Researcher: What surface does this nanobody cover on its target, a bacterial YCII-related domain-containing protein?

The target sequence is: MKKQFVVFYFMKKEPEKIQKVVPSHVEYWKKRNLKKYMGGPFSDRSGGLITFEAENIEGATKIIMNDPFALENLIGNKWIKEWIVEHK

The starting nanobody is: QVQLQESGGGLVQPGGSLRLSCTASESIFKNYALGWYRQISGKERELVARINNIGFYTDYSDSVKGRFTITRDNTKNTVYLQMNSLKRGDTAVYYCNAKIYADGKIKEIWGQGTQVTVSS

Backbone model:
Amino acid sequence: MKKQFVVFYFMKKEPEKIQKVVPSHVEYWKKRNLKKYMGGPFSDRSGGLITFEAENIEGATKIIMNDPFALENLIGNKWIKEWIVEHK
Amino acid sequence: QVQLQESGGGLVQPGGSLRLSCTASESIFKNYALGWYRQISGKERELVARINNIGFYTDYSDSVKGRFTITRDNTKNTVYLQMNSLKRGDTAVYYCNAKIYADGKIKEIWGQGTQVTVSS
């Protein structure tokens, strides 16, 4: 059974580089087209939240590592956790 | 065990071209970004080009933009670096690299390197 993961992250203070990479970041997640995906920036755009299904923590981590934000070393703090989704 | 293997280095005149190959283990190729780094004699290794595992995102150092192209061949688990308009300053050992997730941490994997010499 696939598991739900949540990634909570904050960006480094590199606004020009981040702006240049944003289109690639958006396209990466669109092309991955993961099941139960939700994602987007916080309202102040200091970081964001992404959730998706993956087999395990290793799989979730590999998915994050290929994000252009990660490849460009633009992510400051981040947390990756399995999320046990309870209804209601 | 051998996880990344480079080939294709050699001697070339300024203005010439070379294509480097990096063949990766299936698990590395499918899951991780692959990159080319180079070490110019007397200097530290520097990023040349990188491509993510799904193949659409590429990143190049400023010194090679417009001259070098990184691509991937999923049928051969191989990443290529096409180097055009080579300059004497491109002389270096070129290394294939991946950052992988193993044992709960990020580890770097390097190939053995392949020499590129640009000389008249």

Modeller: A largely helical patch. Numbering sequentially along each chain, CDR1 lies against target Lys62, Met65, Asn66 and Leu71. CDR2 covers target residues from Ser24 to Arg32 and from Asn66 to Glu72, while CDR3 meets target Glu58, Thr61 and Met65. All structures and binding outcomes here are computed, and none is confirmed by measurement.

Researcher: Call the best design so far the parent. Which way does p.Phe29Ile/p.Asp59Phe move binding?

Modeller: Predicted binding stays about level, so the parent stays. Binder position 29 has no steady target contact either way. Phe59 removes a negative charge near target Glu72 but hardly reaches it. Binder Asn52 loses its hydrogen bond to target Asn66, and binder Tyr57 its packing on target Leu71, perhaps cancelling any benefit.

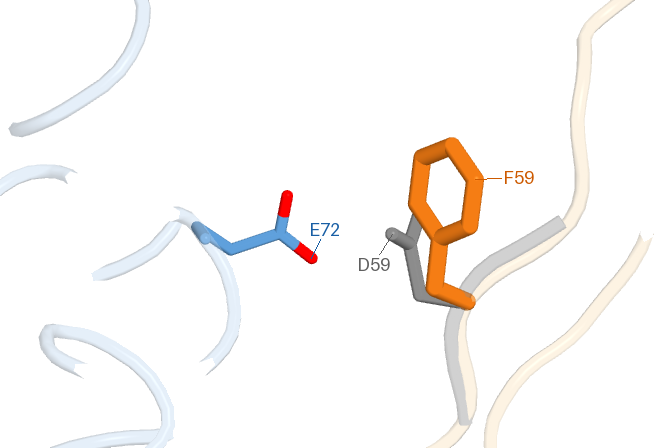
The p.Asp59Phe change beside target Glu72, with the old side chain gray, the new one orange and target residues blue. Dashes in these pictures mark polar contacts in a single prediction; the description keeps to bonds found in a majority of the models.

Researcher: Does p.Asn53Tyr outperform the parent?

Modeller: No, it is predicted to do far worse. Asn53 in CDR2 rests against target Asn66 and hydrogen-bonds to it through both backbone and side chain. The mutant has no reliable placement, possibly because the ring is too bulky here.

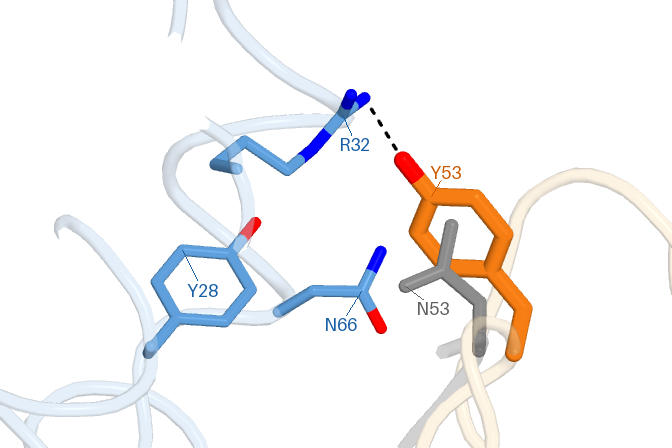
The p.Asn53Tyr change with target Tyr28, Arg32 and Asn66.

Researcher: Is p.Asn31Asp/p.Leu34Met affinity-enhancing, affinity-reducing or neutral?

Modeller: Affinity-reducing, by prediction. In CDR1, Asp31 keeps the asparagine's contacts and adds a salt bridge to target Lys62, while position 34 still makes no steady contact. Binder Asn52 loses its bond to the target Asn66 backbone, which may outweigh the bridge, but neither change can be blamed alone.

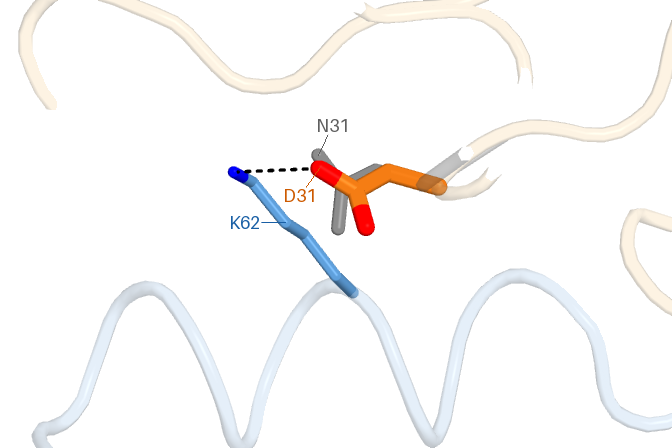
The p.Asn31Asp change beside target Lys62.

Researcher: Does p.Ala33Ser/p.Arg50Glu bind more tightly or more loosely?

Modeller: Far more loosely, as modelled. Binder Ser33 keeps the backbone bond to target Asn66 but loses alanine's packing on target Leu71. Binder Arg50 lies against that leucine and bonds to its backbone, whereas glutamate only grazes it. Both changes thus appear to weaken the hold on the same residue.

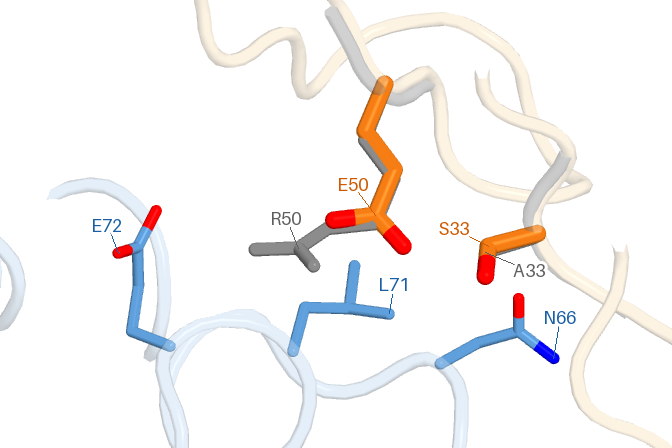
The p.Ala33Ser/p.Arg50Glu changes with target Asn66, Leu71 and Glu72.

Researcher: Before I order p.Tyr101Lys, does it hurt binding?

Modeller: Yes, predicted binding suffers greatly. Tyr101 in CDR3 rests on target Glu58 and Thr61. Lysine lies against Thr61 and Met65 instead, with no salt bridge to Glu58. A flexible chain probably replaces the broad ring poorly.

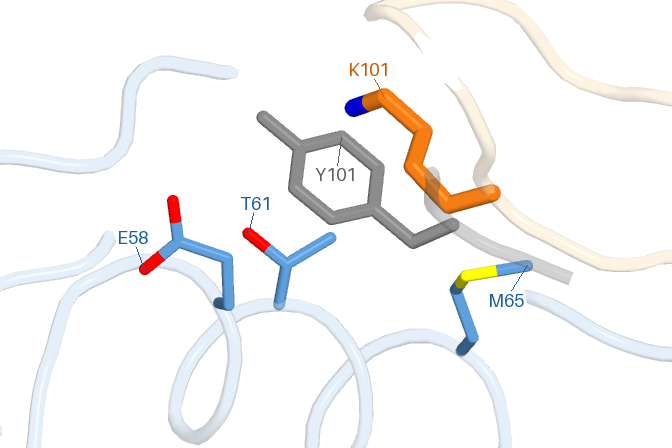
The p.Tyr101Lys change with target Glu58, Thr61 and Met65.

Researcher: In which direction does p.Asn52Thr take binding?

Modeller: Sharply downward, in the prediction. Binder Asn52 bonds to the target Asn66 backbone, while threonine only brushes Asn66 and Leu71. Neighbouring binder Asn53 loses its hydrogen bonds to Asn66, and binder Ile54 leaves target Arg32, suggesting that Asn52 helps position this stretch of CDR2.

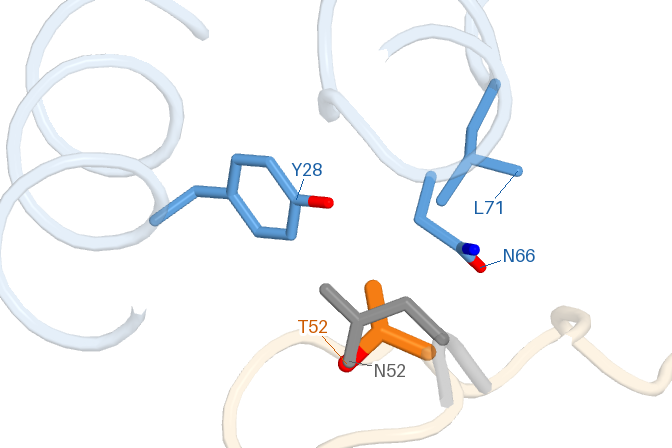
The p.Asn52Thr change with target Tyr28, Asn66 and Leu71.

Researcher: Is p.Ala33Gly/p.Lys99Arg better than the parent?

Modeller: No, it is predicted to underperform. Binder Gly33 keeps the backbone bond to target Asn66 but lacks the methyl group that meets target Leu71. In CDR3, Lys99 skims target Met65, and arginine skims Met65 and Ala70. The lost packing is a plausible cause, though it is not isolated.

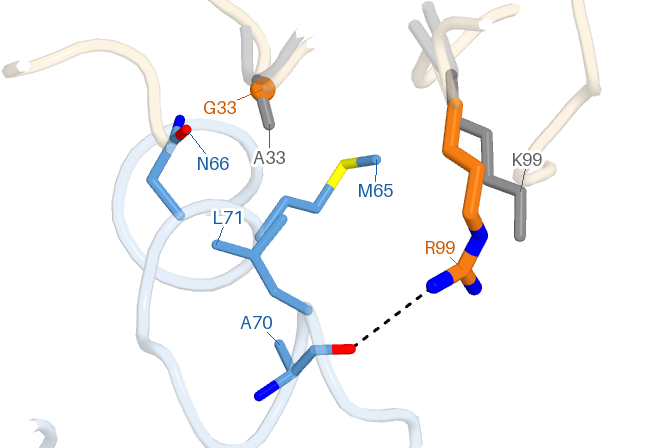
The p.Ala33Gly/p.Lys99Arg changes with target Met65, Asn66, Ala70 and Leu71.

Researcher: How would you classify p.Ala33Leu/p.Ile54Gly?

Modeller: As strongly affinity-reducing, by computation. In the parent, Ala33 sits against target Leu71, and Ile54 against target Tyr28, Lys31 and Arg32. The mutant's placement is uncertain. Leucine may crowd the first site while glycine empties the second.

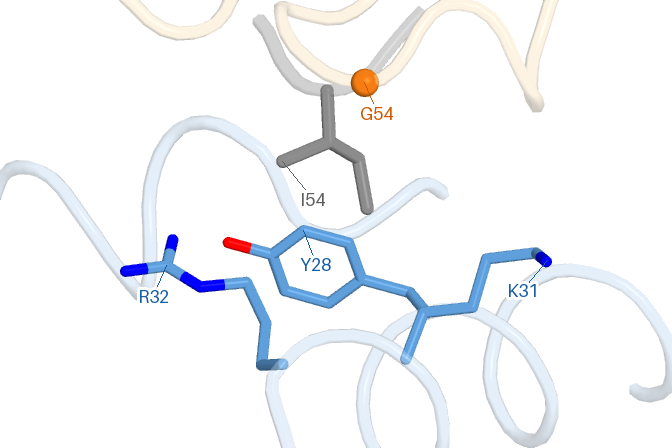
The p.Ile54Gly change, laid onto the parent's pose, with target Tyr28, Lys31 and Arg32.

Researcher: Is p.Phe56Leu tighter or looser than the parent?

Modeller: Neither; it is expected to bind about as well, and is not kept. Phe56 in CDR2 covers target Ser24, Glu27, Tyr28 and Lys31. Leucine retains only Glu27 and Lys31, so the ring's extra reach seems to add little.

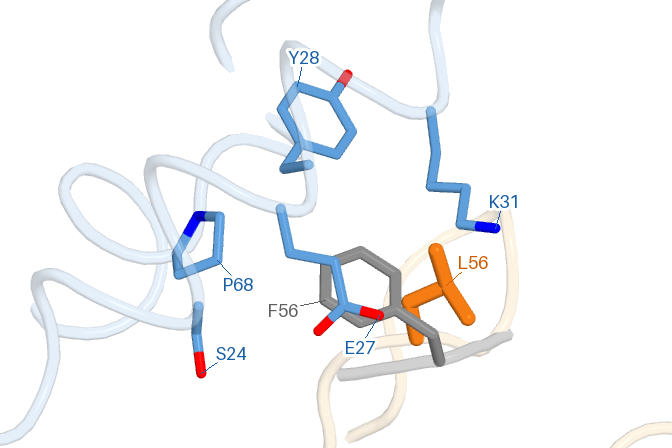
The p.Phe56Leu change with target Ser24, Glu27, Tyr28 and Lys31.

Researcher: Does p.Tyr32Phe/p.Tyr101Pro harm binding?

Modeller: Yes, severely in the prediction. Binder Tyr32 lies against target Lys62 and Met65, and binder Tyr101 against target Glu58 and Thr61. No dependable pose emerges for the mutant. Proline removes an aromatic ring and constrains CDR3, but the hydroxyl lost from Tyr32 could also matter.

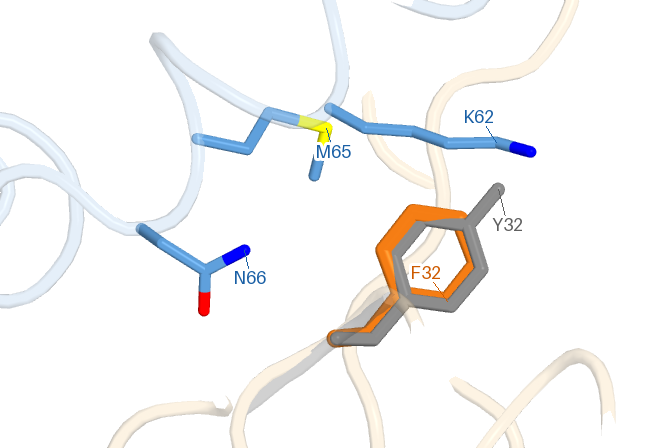
The p.Tyr32Phe change with target Lys62, Met65 and Asn66.

Researcher: Which way does binding go with p.Arg50Phe?

Modeller: Steeply down, as computed. Phenylalanine cannot make arginine's bond to the target Leu71 backbone and meets target Glu72 instead. The nanobody shifts: its Asn52 and Asn53 find new contacts, but its Asn31 and Tyr32 leave target Lys62, and Asn31 loses its bond to target Asn66. Arg50 probably helps set the whole pose.

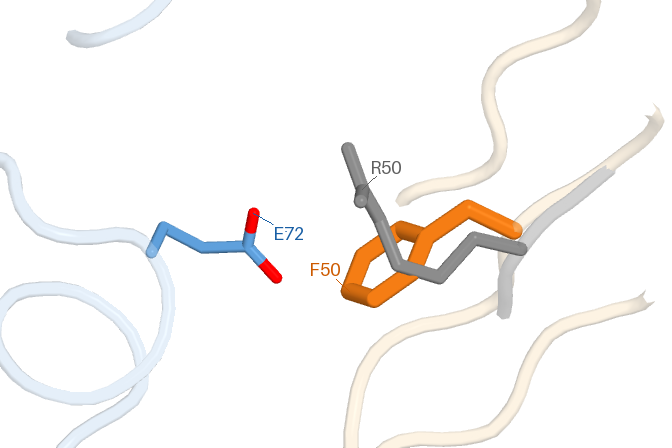
The p.Arg50Phe change beside target Glu72, with the parent laid onto the new pose.

Researcher: Does p.Phe29Ile/p.Asn53Asp outperform the parent?

Modeller: Yes, it is predicted to, and it becomes the new parent. Binder Asp53, close to asparagine in shape, keeps the contacts with target Asn66 and adds a salt bridge to target Arg32, although binder Ile54 stops packing there. Binder Ile29 makes no steady contact. The bridge is the likelier explanation, but neither change appears alone.

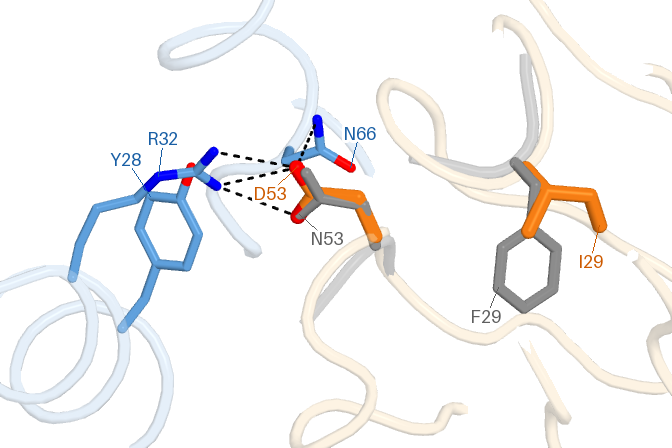
The p.Phe29Ile/p.Asn53Asp changes with target Tyr28, Arg32 and Asn66.

Researcher: Does p.Tyr57Ser/p.Tyr101Gly enhance affinity, reduce it or leave it alone?

Modeller: It greatly reduces predicted affinity. In this parent, Tyr57 touches target Ser24, Pro68 and Leu71 and bonds to Glu72, while binder Tyr101 covers target Glu58, Thr61 and Met65. The mutant cannot be placed with confidence, plausibly because both CDR2 and CDR3 lose a broad packing surface.

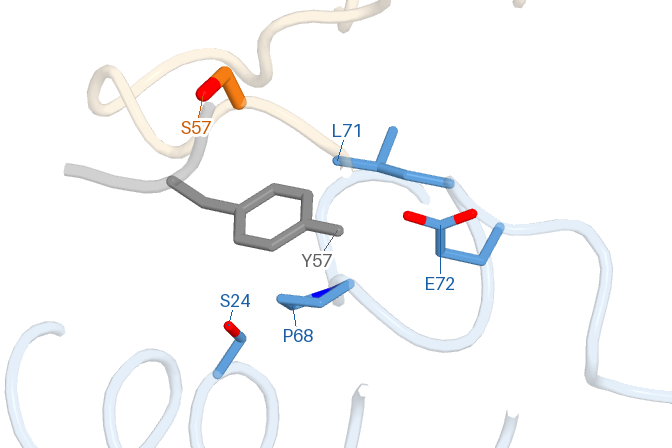
The p.Tyr57Ser change with target Ser24, Pro68, Leu71 and Glu72.

Researcher: Does p.Asn31Pro/p.Ile106Val hold the target more tightly or more loosely?

Modeller: Much more loosely, as modelled. Binder Asn31 leans on target Lys62 and makes a backbone bond to target Asn66, whereas proline has no lasting contact. In CDR3, Val106 meets target Met65 as isoleucine does, so a distorted CDR1 is the more likely cause.

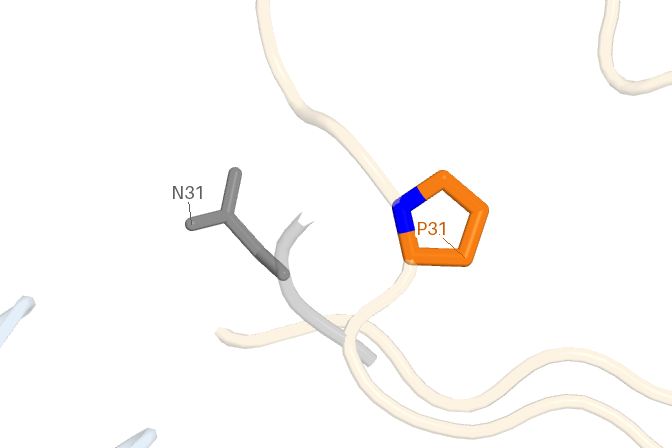
The p.Asn31Pro change, with the parent laid onto the new pose and no target residue near enough to draw.

Researcher: Before p.Asn31Asp/p.Asp59Phe goes on the order sheet, does it hurt?

Modeller: No, it is predicted to help, and both changes join the parent. Binder Asp31 keeps its contacts and gains a salt bridge to target Lys62. Binder Phe59 only grazes target Glu72 but removes a like charge beside it. Each change appears earlier without a gain, with other partners and with the Asn52 bond lost. That binder bond survives here, so context seems to matter, and neither change earns sole credit.

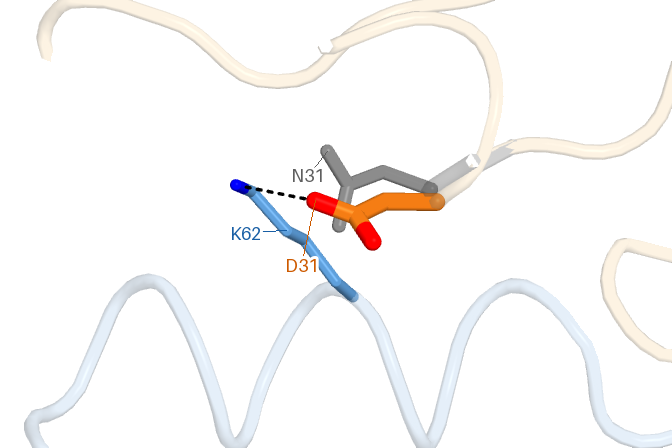
The p.Asn31Asp change next to target Lys62.

Researcher: What direction does binding take with p.Tyr57Phe?

Modeller: Downward, by prediction. Without the hydroxyl, binder position 57 loses its hydrogen bond to target Glu72 and its packing on Leu71 and Glu72, keeping Ser24 and Pro68. The bond may hold the ring against that part of the target.

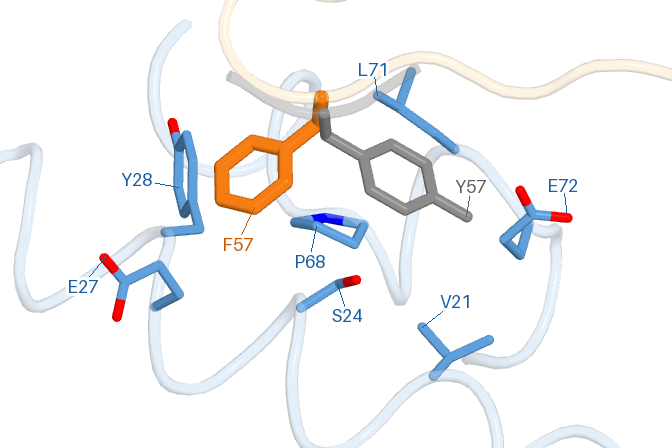
The p.Tyr57Phe change with target Ser24, Pro68, Leu71 and Glu72.

Researcher: Does p.Asp31Gln/p.Ile100Trp beat the parent?

Modeller: No, its predicted binding falls far short. Glutamine removes the binder charge that pairs with target Lys62, and tryptophan adds bulk in CDR3 where Ile100 just reaches target Met65. Without a trustworthy pose, either could be responsible.

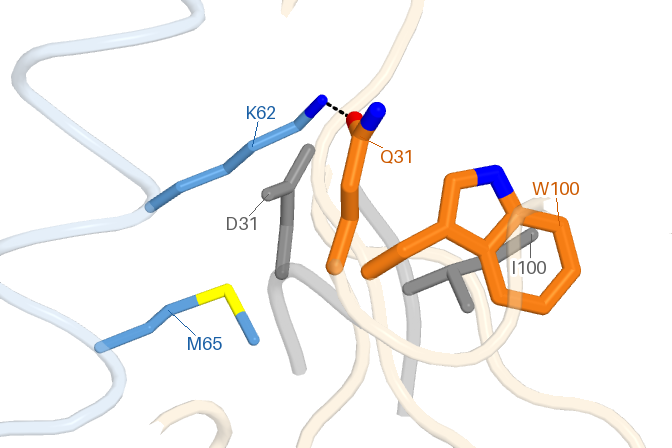
The p.Asp31Gln/p.Ile100Trp changes with target Lys62 and Met65.

Researcher: Which class does p.Asp31Leu fall into?

Modeller: Strongly affinity-reducing, as computed. Binder Asp31 engages target Lys62 and Asn66, and the mutant has no settled placement. Leucine cannot form the salt bridge, but uncharged asparagine also sits well here, so small size and polarity probably count too.

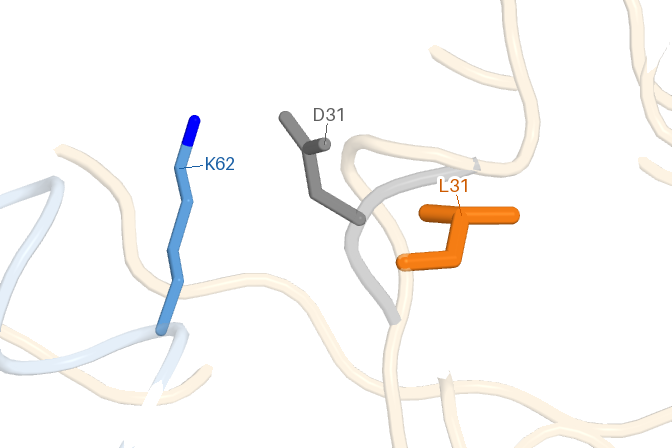
The p.Asp31Leu change, laid onto the parent's pose, beside target Lys62.

Researcher: Is binding tighter or looser with p.Phe56Thr?

Modeller: Tighter, in the prediction, and the change is kept. This parent's Phe56 touches target Glu27 and Lys31, while threonine keeps only Lys31. Binder Asn52 gains packing on target Asn66 and binder Ile54 regains target Arg32, though binder Tyr57 leaves target Ser24. A side chain smaller than phenylalanine or leucine may let CDR2 settle better.

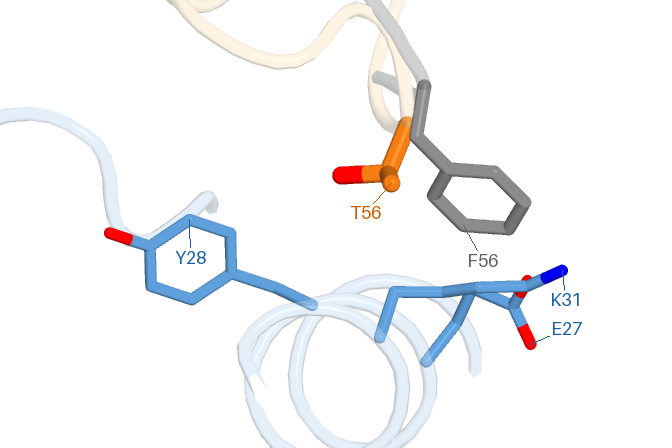
The p.Phe56Thr change with target Glu27, Tyr28 and Lys31.

Researcher: Which design is best overall?

Modeller: The one carrying p.Phe29Ile/p.Asn31Asp/p.Asn53Asp/p.Phe56Thr/p.Asp59Phe. It is predicted to bind far better than the start, with a confidently modelled interface.

Its sequence is: QVQLQESGGGLVQPGGSLRLSCTASESIIKDYALGWYRQISGKERELVARINDIGTYTFYSDSVKGRFTITRDNTKNTVYLQMNSLKRGDTAVYYCNAKIYADGKIKEIWGQGTQVTVSS

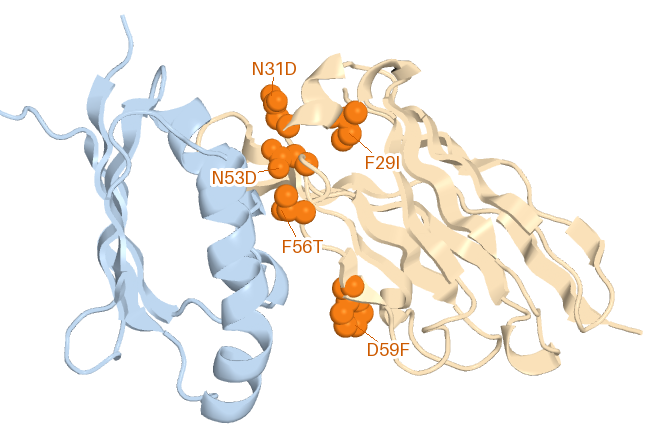
The final complex, with the target pale blue, the binder pale orange and side chains that differ from the start as orange spheres.

Researcher: What does this target want from a binder?

Modeller: The predictions favor hydrogen bonds around target Asn66, from the binder backbone at positions 31, 33 and 53 and the short polar side chains of Asn52 and Asp53. On either side, they favor aspartates at binder positions 31 and 53, facing target Lys62 and Arg32, although each gain comes with a second change. Target Leu71 suits binder Ala33 and Arg50. Tyrosine is favored at binder position 57, with its hydroxyl on target Glu72, and at 101, over target Glu58, Thr61 and Met65. Binder Tyr32 and Ile54 supply further packing, position 56 does best with a small threonine, and an uncharged position 59 may help.

They argue against bulk at binder position 53, leucine or proline at 31, replacing Ala33, Arg50 or Asn52, and stripping the hydroxyl from Tyr57 or the aromatic ring from Tyr101.